# Mutating a Minibinder Against Ribosomal Silencing Factor RsfS

The target was ribosomal silencing factor RsfS from Bacteroidota.

Target sequence: MTGIDLWEFHVAVKNHDIHMNSEALSNIVVKGMQERKAQDITILDLTAVKNAVADYFVICSATSDTQADSISESIEKFVHKEANEKPWMTEGKNNKEWILIDFANVVAHVFKNDKRDHYNLESLWGDAKIIEVESV

Starting binder sequence: QLEKFRKFRAGLAFLEFGLLMFPNDEELIEALMDNLAEVIIENGLTEQFKRFIEYLSKEDDKLAKVLVEIYKKILKKIEEEEQ

A model of the two together, with the target as the first chain:
């Protein structure tokens, strides 16, 4: 895509046609998290939230740097194997307190020892849906 | 190369997630805004970000309106850094 600007890229990502739909991809991310026994696995379905950066945020917690790395590697392996997709960007691997893995319409978040108190969905994100996934 | 646009997108995803999960953590939100500002500067995206804000401001949903105000604050930070 030669010559597109930043806004055109943003719109193209929102309309990105991946090998499988965003919901199916989000479930594959969950499988990668479960394989490494991630805690507090949650899917935030943002498909009804206009102008959200992604269709799904998939979130989990790790108890150590080693587990955080292992979870992020497992997510990438499962997504590559089952969806033939690679991350557009991975960030936060140096720090490991918060790793972000961007698969375009699905974004995975791996937190080390972070406390999640409340989702503030009532104001801006009120059309988002929370799906809590049972730990393995 | 679209690598710089993907870096911008990661910065947006951090910020939007922070706004969703930690909306009252002003220190964290400020840090996420600073991070996005740094990404924009480092990748030479300032003029494109101005147009990005202009296009988003035409959207009428609540999230777009809040994001536009936040992005204007980020743009102000960028312009102060580039002086």
């Amino acid at each position: 895509m030669t010559g597109i600007d930043l806004w055109e890229f943003h719109v193209a990502v929102k309309n990105h046609d991946i090998h499988m739909n965003s919901e199916a991809l989000s479930n594959i991310v969950v499988k990668g998290m479960q394989e490494r026994k991630a805690q507090d696995i949650t899917i935030l379905d943002l498909t009804a939230v206009k102008n959200a950066v992604a269709d799904y945020f998939v979130i989990c917690s790790a108890t150590s740097d080693t587990q955080a790395d292992s979870i992020s590697e497992s997510i990438e392996k499962f997504v590559h194997k089952e969806a033939n997709e690679k991350p557009w960007m991975t960030e936060g691997k140096n720090n490991k307190e918060w790793i972000l893995i961007d698969f375009a319409n699905v974004v995975a978040h791996v937190f080390k020892n972070d406390k999640r108190d409340h989702y503030n969905l009532e104001s801006l994100w009120g059309d988002a849906k929370i799906i809590e996934v049972e730990s393995v | 190369q679209l690598e710089k646009f993907r870096k911008f997108r990661a910065g947006l995803a951090f910020l939007e997630f922070g706004l969703l999960m930690f909306p009252n953590d002003e220190e964290l939100i400020e840090a996420l805004m600073d991070n996005l500002a740094e990404v924009i500067i480092e990748n030479g995206l300032t003029e494109q970000f101005k147009r990005f804000i202009e296009y988003l401001s035409k959207e009428d949903d609540k999230l777009a309106k809040v994001l536009v105000e936040i992005y204007k604050k980020i743009l102000k930070k960028i312009e102060e850094e580039e002086q």

All structures and outcomes described here were computed, and none was confirmed by experiment.

## Round 1: A13H

The mutation A13H, in the binder's first helix, scored below the starting design, which remained the incumbent. Alanine had only grazed a largely nonpolar target patch made of V53, F57, L100, V107 and H109. Histidine pressed against V53, L100 and V107, but its neighbours suffered: binder R9 lost target W88 and its hydrogen bond to the V53 backbone, and binder A10 lost target M89. The polar ring was probably a poor fit for this confined space.

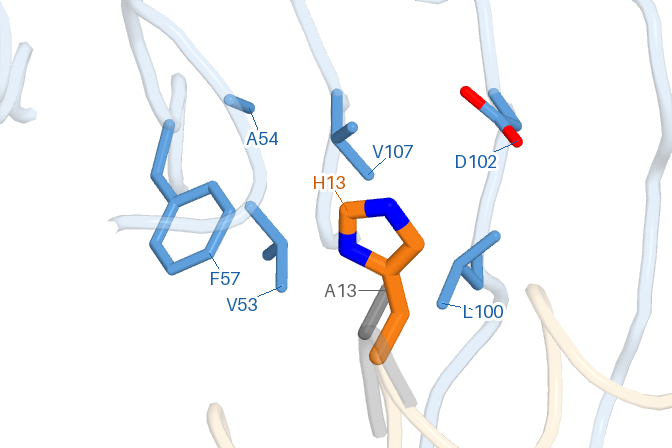
Binder mutation A13H, with the old side chain in gray, the new one in orange, and target residues including V53, F57, L100 and V107 in blue. Dashes in these pictures mark polar contacts in a single prediction; some don't hold up in repeat predictions, and the text doesn't count them.

## Round 2: F52Y

With F52Y in helix 3, the design ranked about level with the incumbent and was set aside. Tyrosine kept phenylalanine's contacts with target W7 and H10 but no longer reached L6, whose backbone also lost a hydrogen bond from binder Q48. The added hydroxyl found no evident partner.

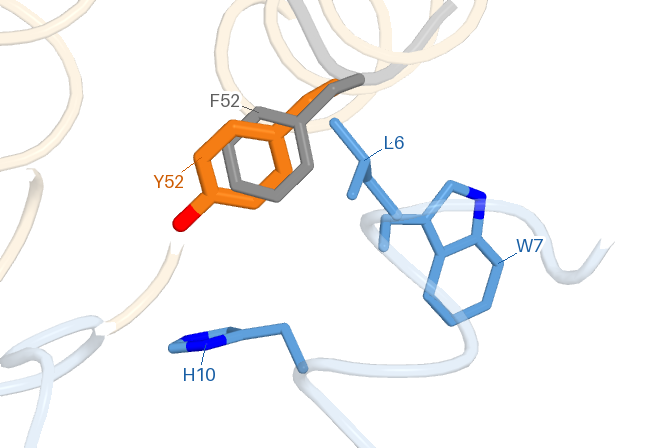
F52Y beside target L6, W7 and H10.

## Round 3: L28W/D61Q/K62F

L28W/D61Q/K62F left the design about as likely to bind, by the model, and was not kept. In helix 2, the larger W28 reached target F111 as well as W98, while F62 in helix 4 settled against target L124 and W125. In the intervening loop, Q61 gave up aspartate's contact with target K50 and its hydrogen bond to N51. The gains and losses may have cancelled.

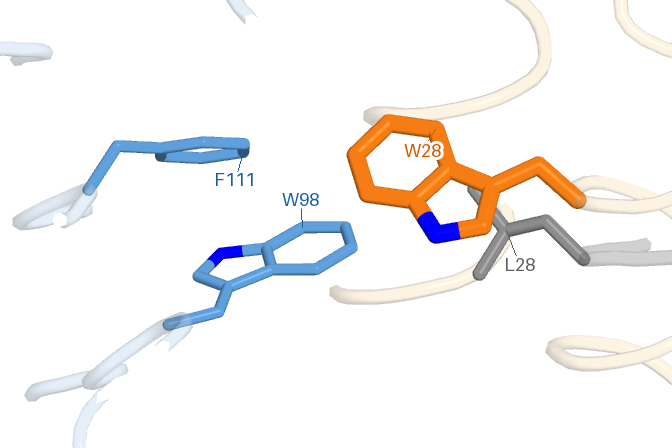
L28W with target W98 and F111.

## Round 4: R6L/L20I/F22S/L63I

The combination R6L/L20I/F22S/L63I scored much like the incumbent, which stayed in place. In helix 1, the new leucine added target F9 and M89 to an existing contact with W88, and I20 traded target F57 and L121 for L46. Serine in the following loop let go of target F111, while I63 in helix 4 retained only target W125. Nonpolar contact was thus redistributed without apparent profit.

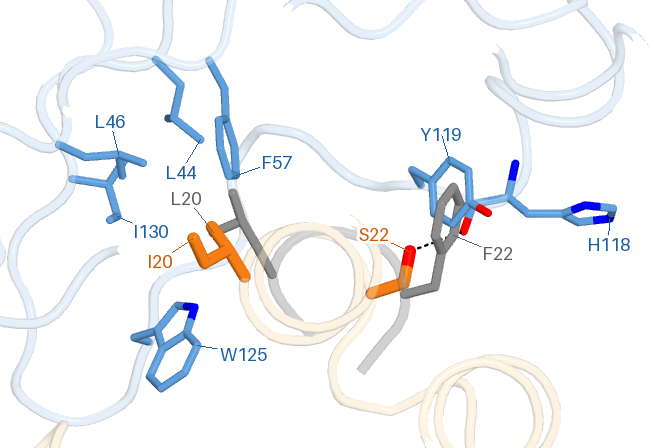
L20I/F22S among target residues including L44, L46, F57, Y119 and W125.

## Round 5: A13V

A13V, in helix 1, ranked neither clearly higher nor lower than the incumbent and was dropped. Valine made firmer contact than alanine with target V53, F57, L100 and V107, yet binder R9 and A10 again lost target W88 and M89, respectively. A compact nonpolar group seemed easier to accommodate than histidine, although filling the space brought no advantage.

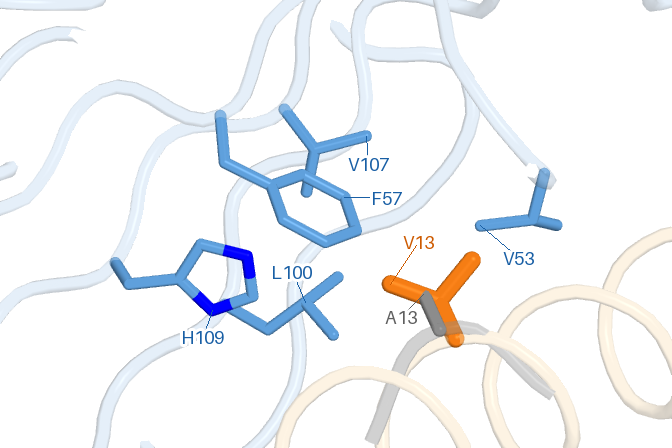
A13V facing target V53, F57, L100, V107 and H109.

## Round 6: R9H/L20Y/L63F

R9H/L20Y/L63F scored above the starting design and became the incumbent. In helix 1, H9 preserved arginine's hydrogen bonds to the backbone of target V53 and A104, and replaced the salt bridge to D102 with a hydrogen bond. Farther along, Y20 added target L46 to leucine's contacts. F63 in helix 4 left target L124 but gained V49 and N51.

The rings may have fitted their surfaces better, enough to outweigh a lost salt bridge between binder D60 and target K50. Because the mutations arrived together, none could be credited individually.

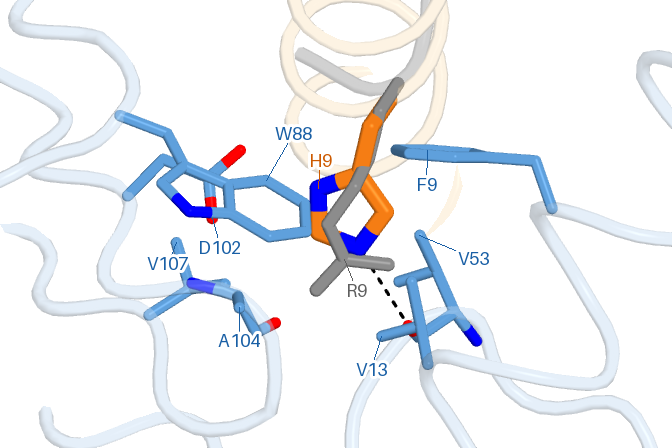
R9H with target residues including V53, W88, D102 and A104.

## Round 7: A13I/F49Q/Y55L

The variant A13I/F49Q/Y55L ranked far lower than the new incumbent and was discarded. Isoleucine in helix 1 engaged target F57 and L100 in addition to V53 and V107. In helix 3, Q49 lost a marginal contact with target L6, and L55 lost target W7. The whole binder shifted, and its F5 left target D5 and L6. Crowding at position 13 or a disturbed helix 3 could have been responsible.

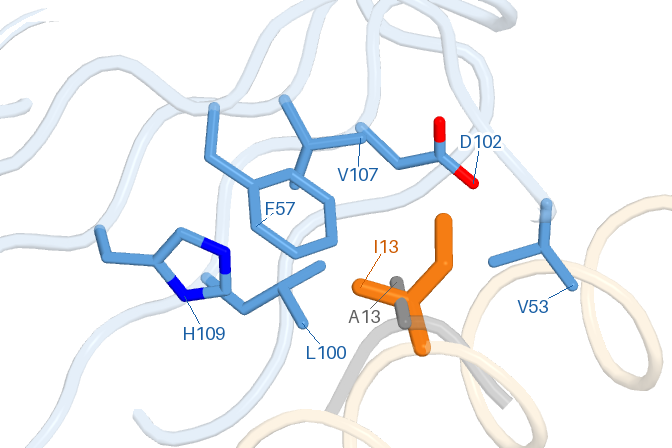
A13I amid target residues including V53, F57, L100 and V107.

## Round 8: F5Y

Near the start of helix 1, F5Y made little difference to the ranking and was not adopted. Tyrosine lay against target I4, D5, L6 and F9, as phenylalanine had, and added a hydrogen bond to the I4 backbone. Such a bond may yield little when its partners must first give up bonds to water.

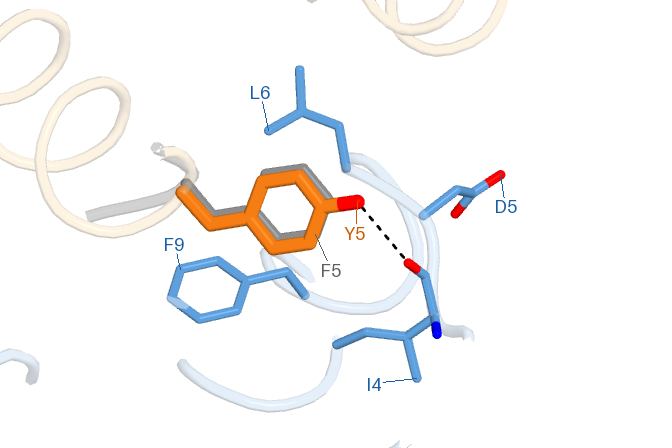
F5Y next to target I4, D5, L6 and F9.

## Round 9: L56D

L56D, in helix 3, made the design less likely to bind, by the model, so the incumbent stood. Leucine had touched target W7 and N51, whereas aspartate kept only W7. Binder D61 also lost its hydrogen bond to N51 and came close to the like-charged target D127. A short, charged side chain probably supported this region less well than leucine did.

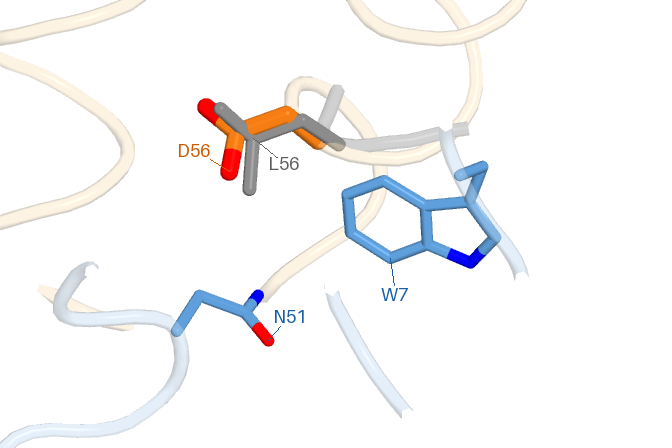
L56D with target W7 and N51.

## Round 10: R6M/F8V/E16Q/Q48D

The design carrying R6M/F8V/E16Q/Q48D scored on a par with the incumbent and was not carried forward. In helix 1, M6 still met target W88 and V8 still met target L6. Binder Q16 preserved the hydrogen bond to the target V53 backbone, which needs no charge, and added contact with W125. The shorter D48 in helix 3 lost the hydrogen bond to the target L6 backbone, at no evident net cost.

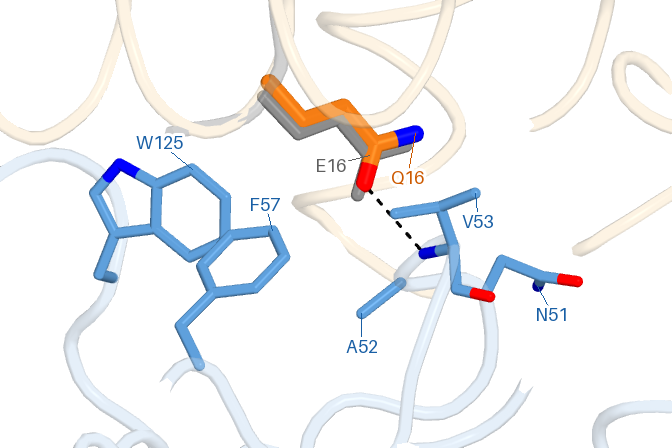
E16Q near target N51, A52, V53, F57 and W125.

## Round 11: Y55R

After Y55R in helix 3, the ranking was essentially unchanged, and tyrosine was retained. Arginine rested against target W7 just as tyrosine had. Its long chain and flat charged tip can both lie along a tryptophan ring, which may explain why an aromatic residue was dispensable here.

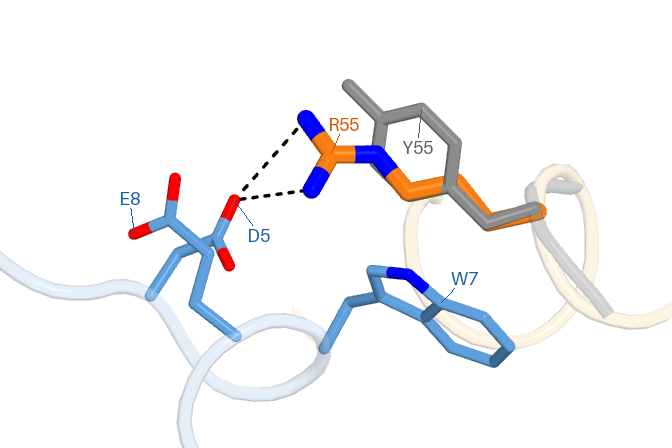
Y55R alongside target D5, W7 and E8.

## Round 12: R6L

Tested alone, the helix 1 mutation R6L scored about the same as the incumbent and did not replace it. As in round 4, leucine touched target F9, W88 and M89, where arginine had touched only W88. The broader nonpolar contact looked suitable, and the contacts did not explain the lack of benefit.

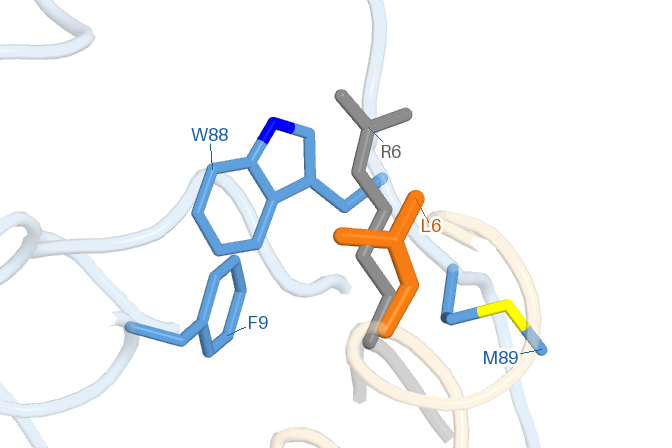
R6L with target F9, W88 and M89.

## Round 13: H9R/F14M/E16Q/F52M

H9R/F14M/E16Q/F52M ranked lower than the incumbent and was rejected. In helix 1, R9 restored the salt bridge to target D102, and Q16 added a hydrogen bond to the target N51 backbone. M14 kept target W98 and L100 but lost E91, while M52 in helix 3 preserved phenylalanine's partners. Elsewhere, contacts with target M89, W98 and V107 were shed. Exchanging rigid rings for flexible chains may have cost more than the new polar bonds returned, but no single cause was isolated.

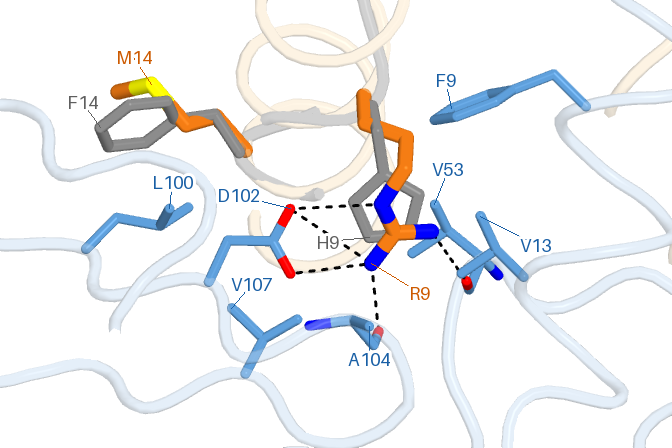
H9R/F14M with target residues including V53, L100, D102 and A104.

## Round 14: F63V

By the model, F63V in helix 4 was about as likely to bind as the incumbent, which was kept. Valine held on to target V49 and picked up L124, while losing N51, A52 and W125. This tolerance suggested that the ring at position 63 was not essential to the gain in round 6.

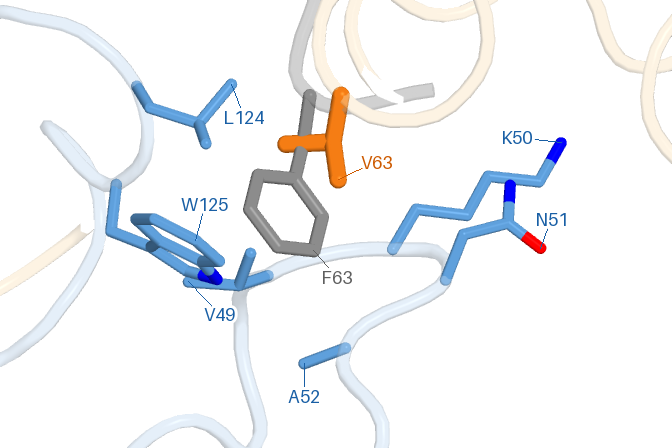
F63V beside target residues including V49, N51, A52, L124 and W125.

## Round 15: F8K

F8K, in helix 1, scored far below the incumbent and was abandoned. Phenylalanine had rested on target L6. The lysine variant could not be placed on the target with confidence, so its contacts were unknown. Since valine had been tolerated among the mutations of round 10, the likelier problem was a charge in a nonpolar site rather than loss of the ring. Either the interface or the binder's own fold could have suffered.

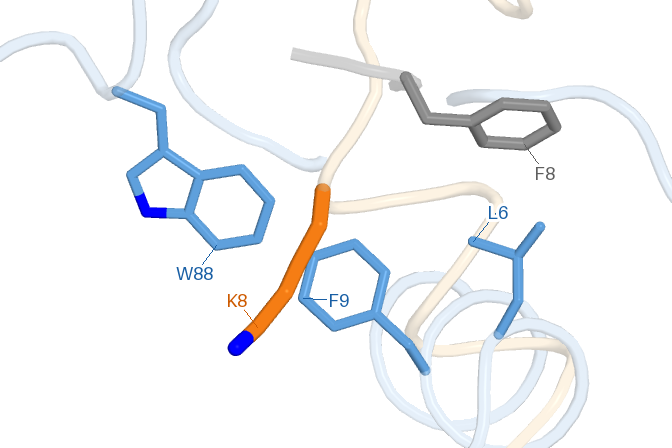
F8K laid onto the incumbent's pose, with target L6, F9 and W88.

## Round 16: F14R

F14R, also in helix 1, ranked higher and became the incumbent. Phenylalanine had lain against target E91, W98 and L100 without offering the glutamate a charged partner. Arginine maintained contact with W98 and L100 and formed a salt bridge with E91. Its hydrocarbon stem and positive tip apparently suited both parts of this mixed surface.

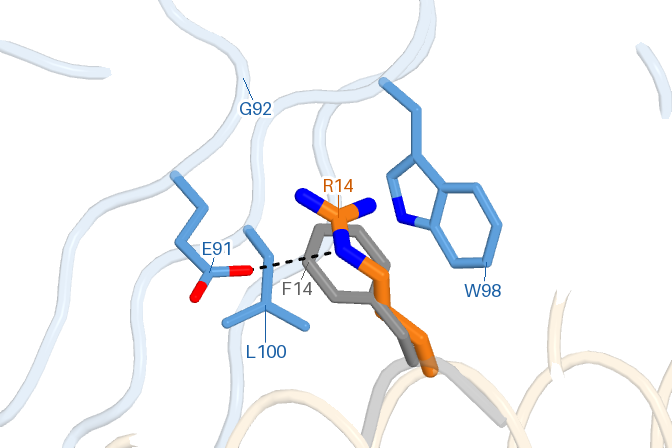
F14R with target E91, G92, W98 and L100.

## Round 17: F5L/Y20L/Y55E/F63W

With F5L/Y20L/Y55E/F63W, the design was more likely to bind, by the model, and took over as incumbent. In helix 1, the smaller L5 kept target I4 and F9 but released D5 and L6, while binder K4 and L45 gained contact with target I4. Binder L20, a return to the starting residue, kept its predecessor's partners, as did E55 in helix 3 and W63 in helix 4. A better fit around target I4 was one possible reason, but the contacts singled out no mutation.

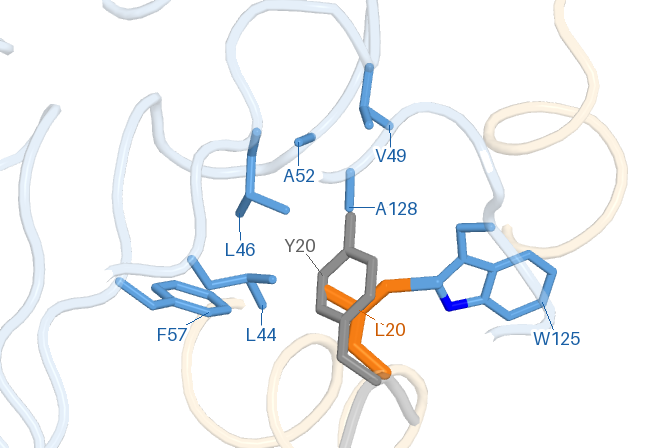
Y20L among target residues including L44, L46, F57 and W125.

## Round 18: H9S/R14K/L32F/E55A

The set H9S/R14K/L32F/E55A scored far below the incumbent and was not kept. In helix 1, S9 still hydrogen-bonded to target D102 but lost V53, W88 and A104, including the backbone hydrogen bonds. K14 preserved the salt bridge to target E91 but lost W98 and L100. F32 in helix 2 and A55 in helix 3 stayed on target W98 and W7, respectively. The losses pointed to positions 9 and 14, though neither was tested separately here.

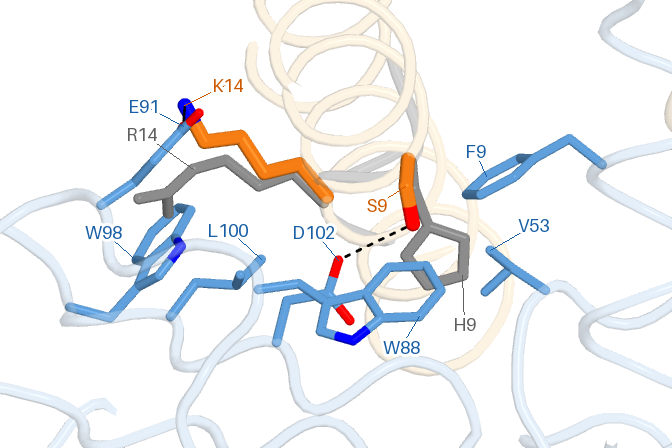
H9S/R14K with target residues including V53, W88, E91, W98 and D102.

## The final design

The design from round 17 was the best overall. It carried F5L/R9H/F14R/Y55E/L63W relative to the start, ranked far higher than the starting design, and had a confidently predicted interface.

Final binder sequence: QLEKLRKFHAGLARLEFGLLMFPNDEELIEALMDNLAEVIIENGLTEQFKRFIEELSKEDDKWAKVLVEIYKKILKKIEEEEQ

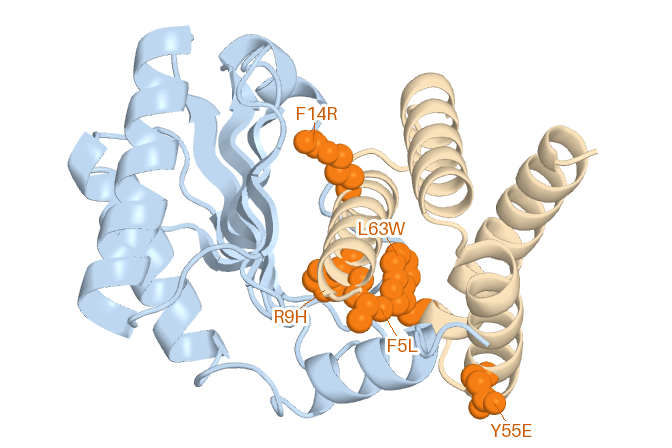
The final complex, with the target in pale blue, the binder in pale orange, and side chains that differ from the start as orange spheres.

## What RsfS wants from a binder

The predictions favored an interface carried mainly by helix 1, with side chains that combined polar bonding and close packing. The clearest case was arginine at position 14, which paired with target E91 while covering W98 and L100. Histidine at position 9 similarly joined target D102 to the backbone of V53 and A104, although its benefit was never isolated. At position 16, either glutamate or glutamine could bond to the target V53 backbone.

Around these residues, the predictions favored nonpolar side chains: alanine or valine at 13, a hydrophobic group at 8 against target L6, and leucine at 56 against target W7. Leucine or tyrosine at 20 covered target L44, L46, F57 and W125, and binder F52 met target L6, W7 and H10. Binder F17 lay among target F57, I59, W98, H109 and F111, but was never varied. Positions 6, 55 and 63 accepted quite different side chains.

The changes to avoid, by the model, were lysine at 8, aspartate at 56 and histidine at 13. Combined mutations also cast doubt on isoleucine at 13, and on side chains at 9 and 14 that kept a polar bond but surrendered the packing around it.